Reshaping a minibinder for a DUF1018 protein

A cysteine sits in a loop of the target, a DUF1018 domain-containing protein from Campylobacterales. That loop and the neighbouring helices form the site for a 63-residue minibinder that contacts it with two helices. All structures and binding changes here come from computation, and none has been checked by experiment.

Target sequence: MTTKQKNAHAALIKQVHTSIRYQQYYRNEREQYVEMLMGAFGKDSSVALSVSELIILVNYLNMKCESLPTFTPKQSTPAQVWKIMQIWEAKARDKSDTALLSFCKRIIKKEYESPNKLEFNEAQKVILSLEKMK

Starting binder: SSAERRRRLEEALYEARERFDEEFNEFAEDDDDDDDDEALAAFLRRAQDQMESYQQLLEALRR

Each variant is built on, and compared with, the baseline, the best design so far. Substitutions are always in the binder.

What does Asn25Asp do, where a first-helix asparagine hydrogen-bonds to target Gln5? Predicted affinity is essentially unchanged. Aspartate keeps the bond, so either side chain seems to serve, and the baseline stays.

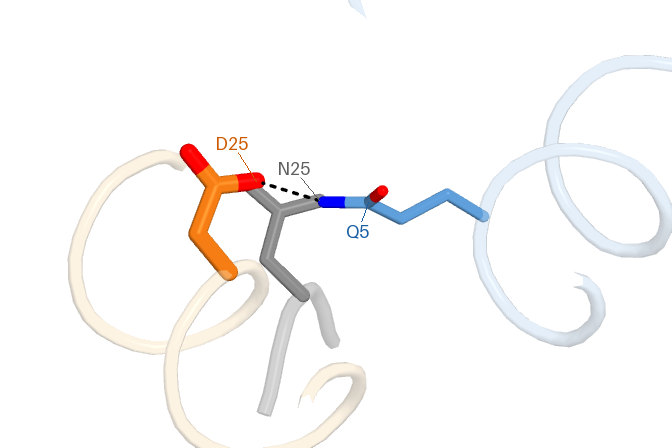
Asn25Asp beside target Gln5, with the old side chain gray, the new one orange and target residues blue. These views use one predicted model apiece and draw its polar contacts as dashes; some don't hold up in repeat predictions, and the text doesn't count them.

How does Tyr14Gln/Phe24Tyr fare? On the first helix, Tyr14 lies against target Thr72, Pro73 and Lys74, and Phe24 against target Gln5, Ala8 and Val51. The pair is predicted to weaken binding. The variant cannot be placed reliably, so blaming the lost ring or the added hydroxyl would be guesswork.

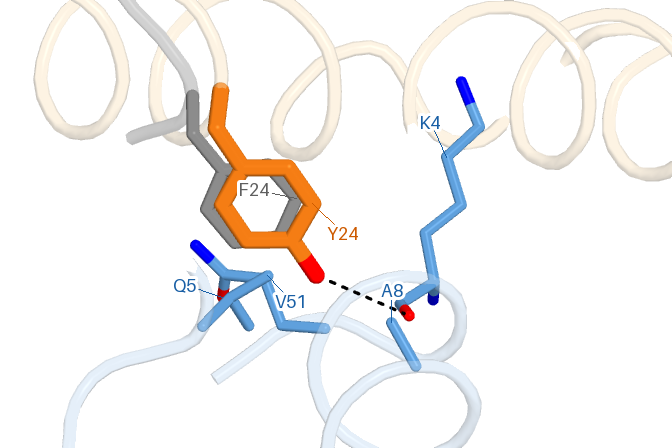
Phe24Tyr with target Lys4, Gln5, Ala8 and Val51.

What about Phe24Trp/Glu59His? It enlarges the same ring and replaces a second-helix glutamate that touches target Cys65 and Glu66 and bonds to the loop backbone. Computed binding holds roughly level, and the baseline stays. Tryptophan also reaches target Lys4, while histidine touches target Glu66 and bonds to Ser67. Binder Asp21 loses hydrogen bonds, so gains and losses may cancel.

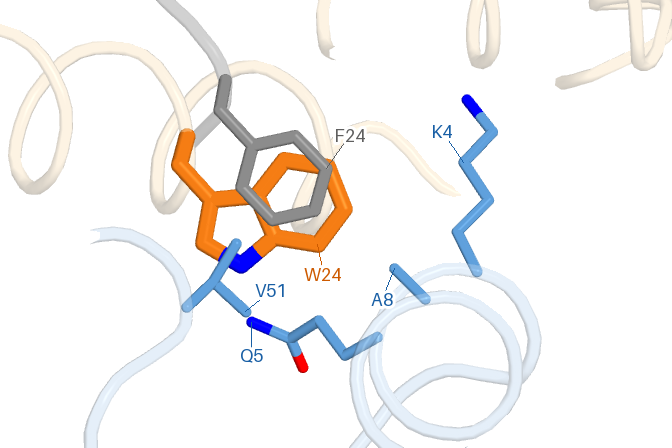
Phe24Trp with target Lys4, Gln5, Ala8 and Val51.

What happens when Leu44Val/Glu52Asp shortens second-helix residues resting on target Ala8 and Lys64, respectively? Predicted affinity decreases. No dependable pose emerges to explain why, though both replacements generally suit helices less well.

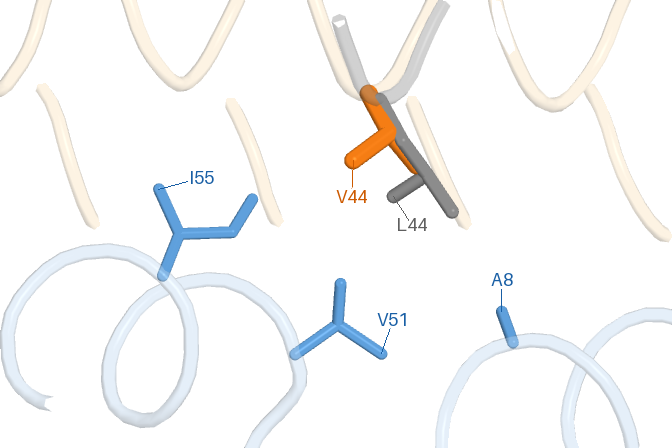
Leu44Val with target Ala8, Val51 and Ile55.

What follows from Leu40Ala/Glu59Lys, which trims a second-helix leucine touching target Ala8 and reverses the charge facing the Cys65 loop? Predicted binding is much weaker. The binder's placement is uncertain, and either lost packing or disrupted loop bonds could be responsible.

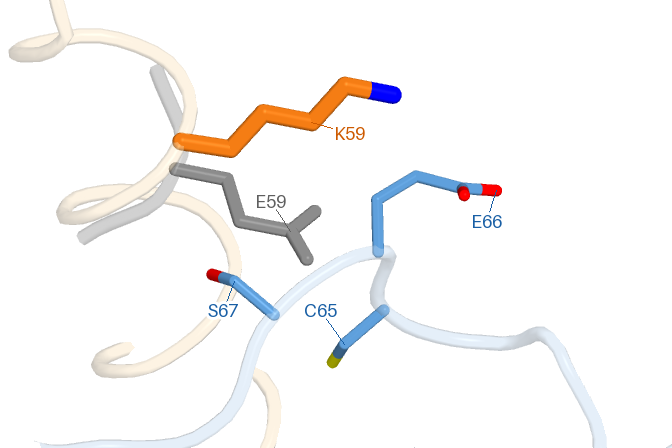
Glu59Lys with target Cys65, Glu66 and Ser67.

How does the binder take Asp21Leu/Ala47Trp? Asp21, on the first helix, hydrogen-bonds to target Ser50 and Ser52, while Ala47, on the second, only grazes target Ile55. Computed binding goes down, again without a trustworthy pose. Leucine's side chain cannot bond to serines, and tryptophan may crowd the interface.

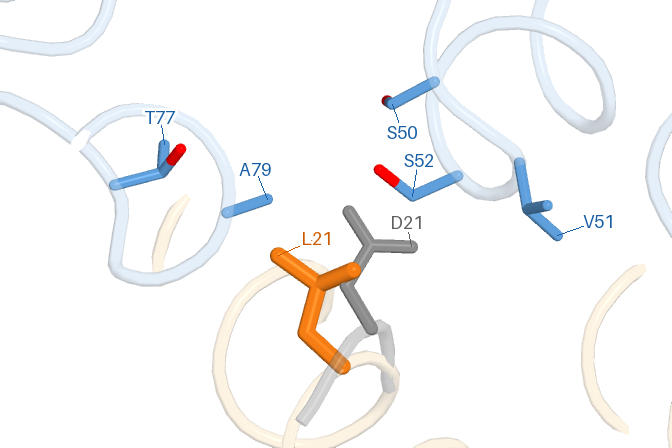
Asp21Leu with target Ser50, Val51 and Ser52.

What does Glu59Asp do on its own? The glutamate touches target Cys65 and Glu66 and bonds to the backbone of Glu66 and Ser67. Predicted affinity increases greatly, making this the new baseline. Aspartate retains those contacts and adds a bond to the Ser67 side chain. Its shorter reach probably fits the loop better, despite the like charge of target Glu66 nearby.

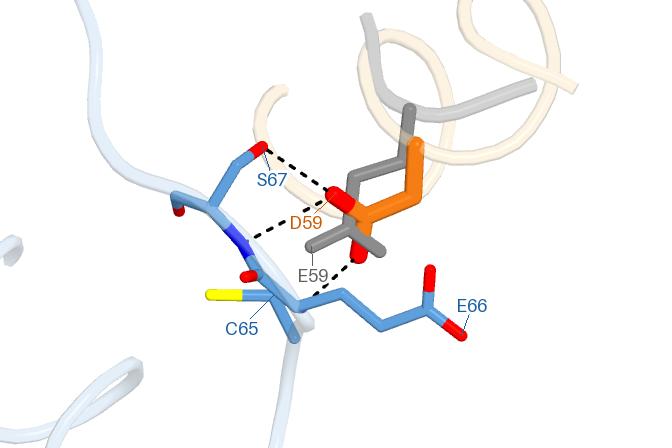
Glu59Asp with target Cys65, Glu66 and Ser67.

What comes of Ala28Pro/Leu40Asp? Ala28, late in the first helix, nestles against target Lys4 and Gln5 and bonds through its backbone to Thr2, while Leu40 touches target Ala8. Computed binding goes down sharply. The binder shifts, and both new residues merely brush target Lys4. Proline may distort the helix, and aspartate is a poor stand-in for nonpolar packing.

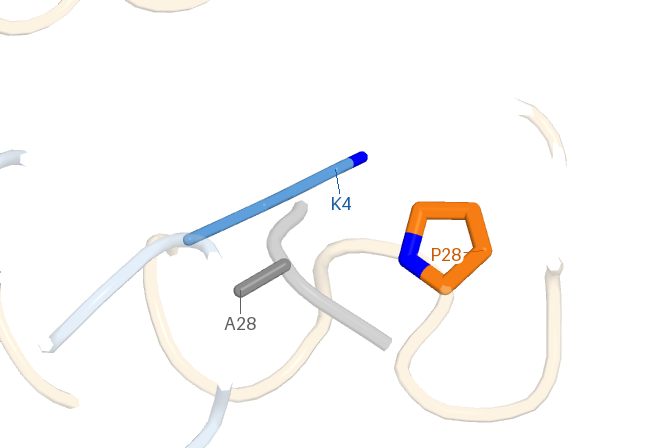
Ala28Pro near target Lys4, with the old binder laid onto the new pose.

What of Leu13Ala/Ala28Asp, which alters the same alanine and trims a first-helix leucine lying against target Ile56 and Pro69? It is predicted to impair binding severely. The pose moves, neither new residue keeps a stable contact, and binder Arg17 slips off target Ser52 and Glu53. Lost hydrophobic bulk, a poorly placed charge or both may be the cause.

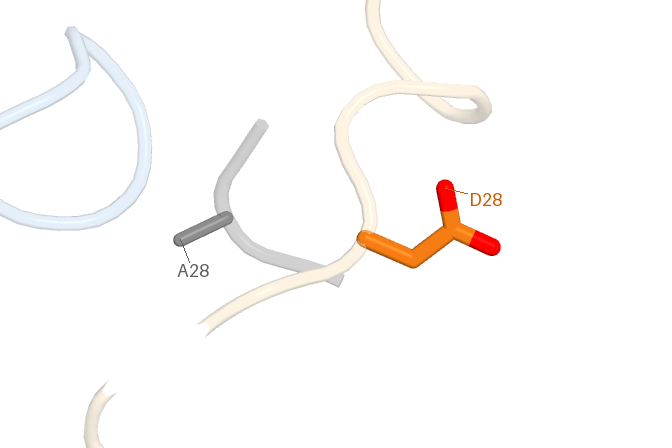
Leu13Ala/Ala28Asp shown at position 28, with the old binder laid onto the new pose and no target residue close enough to draw.

Where does Phe27Asn/Ala47Gln lead? Phe27, on the first helix, leans on target Lys4 and bonds to it through the backbone, while Ala47 skims target Ile55. Predicted affinity decreases steeply. Both amides hardly touch the target, and binder Asp36 also leaves target Lys4. These positions may prefer nonpolar side chains, though the pair cannot be disentangled.

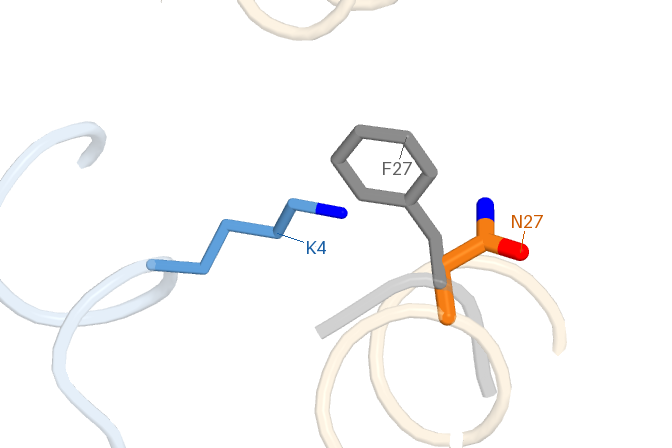
Phe27Asn near target Lys4, with the old binder laid onto the new pose.

What is the effect of Arg17Met/Gln56His? Arg17, on the first helix, lies across target Ser52, Glu53 and Ile56 and forms a salt bridge with Glu53. Gln56, on the second, bonds to the backbone of target Lys64. The pair is predicted to strengthen binding and becomes the baseline. Methionine keeps the packing without the salt bridge, while histidine keeps the bond and also rests on target Cys65. Either may supply better-fitting surface.

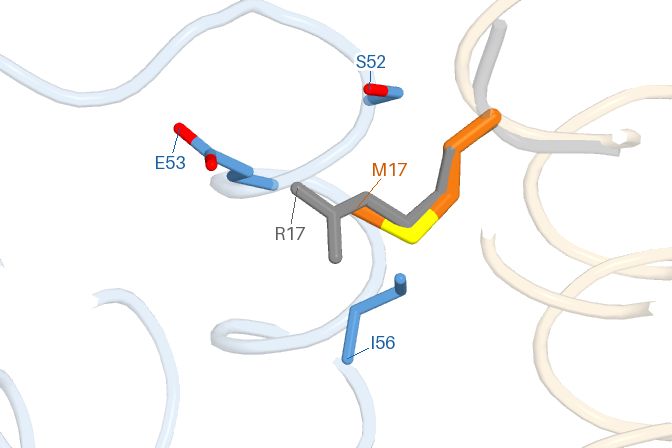
Arg17Met with target Ser52, Glu53 and Ile56.

What does Asp30Asn/Glu52Arg bring? Asp30, in the binder's loop, has no lasting target contact, and Glu52 touches target Lys64. Predicted binding is about the same, so the baseline stands. Asparagine stays clear of the target and arginine still touches that lysine, suggesting that charge matters little here.

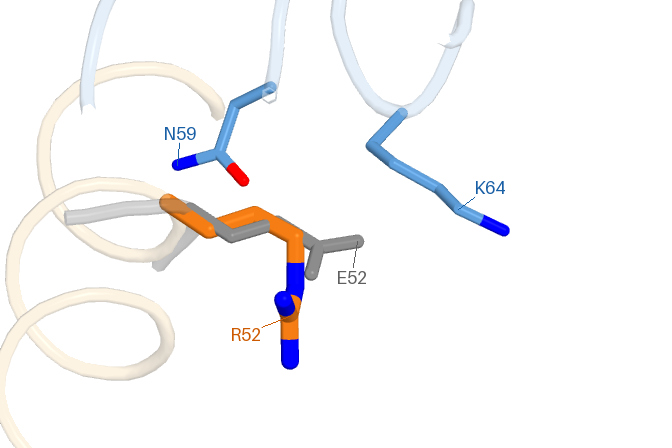
Glu52Arg with target Asn59 and Lys64.

How about Gln48Ser, at a second-helix residue that rests on target Ile55 and hydrogen-bonds to target Asn59? Computed binding barely moves, and the baseline is retained. Serine gives up the Ile55 contact but preserves the bonding, which may be this position's main contribution.

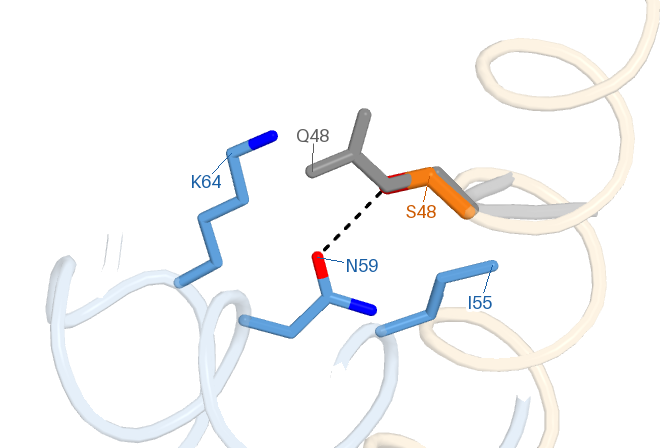
Gln48Ser with target Ile55, Asn59 and Lys64, with the old binder laid onto the new pose.

What happens with Phe27Ile/Glu52Ala, replacing residues that lie against target Lys4 and Lys64, respectively? It is predicted to improve binding and becomes the baseline. Isoleucine has no persistent target contact, and alanine just brushes target Asn59. Binder Asn25 gains a backbone bond to target Gln5, but binder Phe20 loses its packing. These contacts do not readily explain the gain, although alanine may steady the helix.

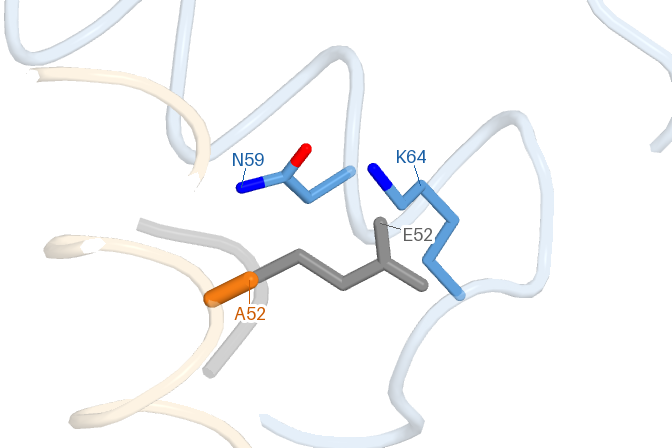
Glu52Ala with target Asn59 and Lys64.

How does Tyr14Ile/Ala28Val turn out? Tyr14 now bonds to the backbone of target Thr70, and Ala28 still bonds to target Thr2. Predicted binding is far weaker. Isoleucine meets target Phe71 and valine meets Lys4 and Gln5, but both original bonds vanish, as do bonds from binder Asp21. The new packing apparently cannot make up for them.

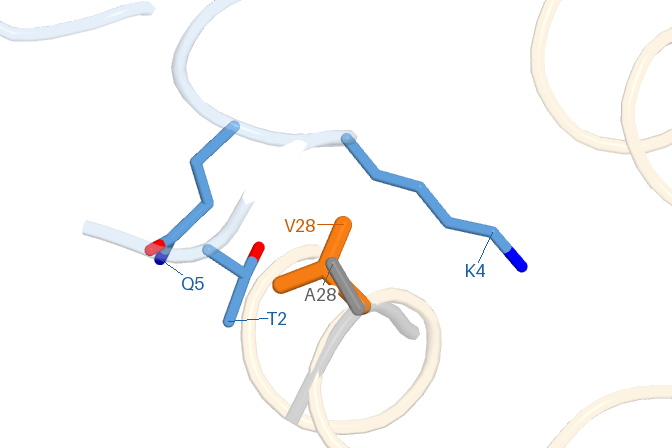
Ala28Val with target Thr2, Lys4 and Gln5.

What does Asp31Pro/His56Gln do? Asp31, in the binder's loop, makes no regular target contact, while His56 bonds to the backbone of target Lys64 and touches Cys65. Computed binding goes down. Proline remains off the target, and glutamine keeps the bond but loses the cysteine. That fits a useful role for histidine, though proline could also strain the loop.

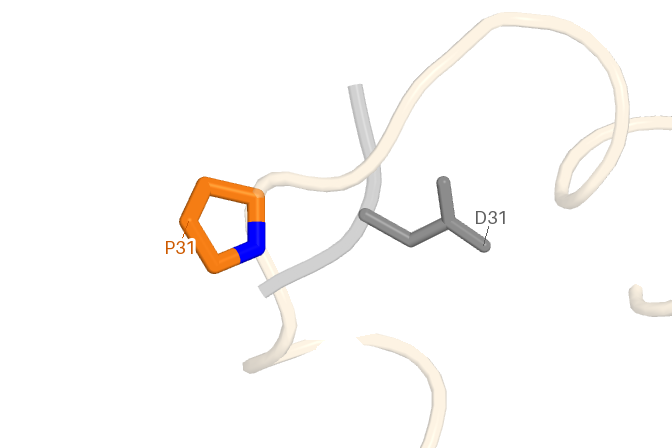
Asp31Pro, with no target residue close enough to draw.

The best design overall carries Arg17Met/Phe27Ile/Glu52Ala/Gln56His/Glu59Asp. Its predicted binding is much stronger than that of the starting binder, and its interface is modelled with confidence.

Final binder: SSAERRRRLEEALYEAMERFDEEFNEIAEDDDDDDDDEALAAFLRRAQDQMASYQHLLDALRR

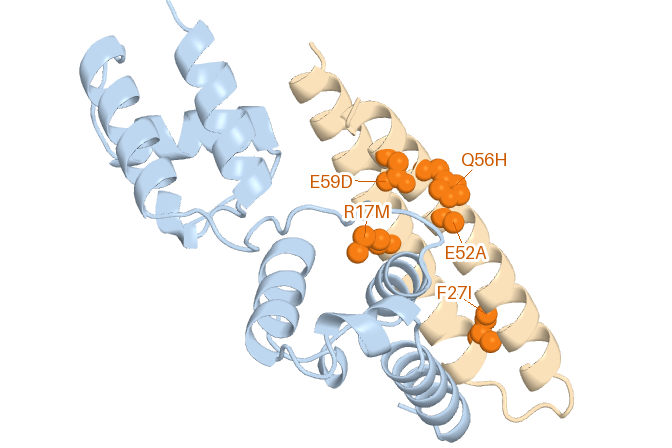
The final complex, with the target pale blue, the binder pale orange and side chains that differ from the start as orange spheres.

The predictions favor close polar contact with the target loop from Lys64 to Ser67. A short acidic side chain at binder position 59 has the clearest support, with histidine at 56 beside it. Around target Ile55 and Ile56, the favored design places nonpolar Leu13, Met17 and Met51, while Gln55 and a glutamine or serine at 48 bond to target Asn59.

Elsewhere on the binder, the predictions favor aspartate at 21 for the target's serines, tyrosine at 14, an aromatic ring at 24, small alanine at 28 and nonpolar residues at 27 and 40. Position 52 seems to need no charge. They argue against larger residues at 28, shrinking the leucines at 13, 40 and 44, and trading hydrogen bonds for hydrophobic bulk, though these warnings all rest on paired substitutions.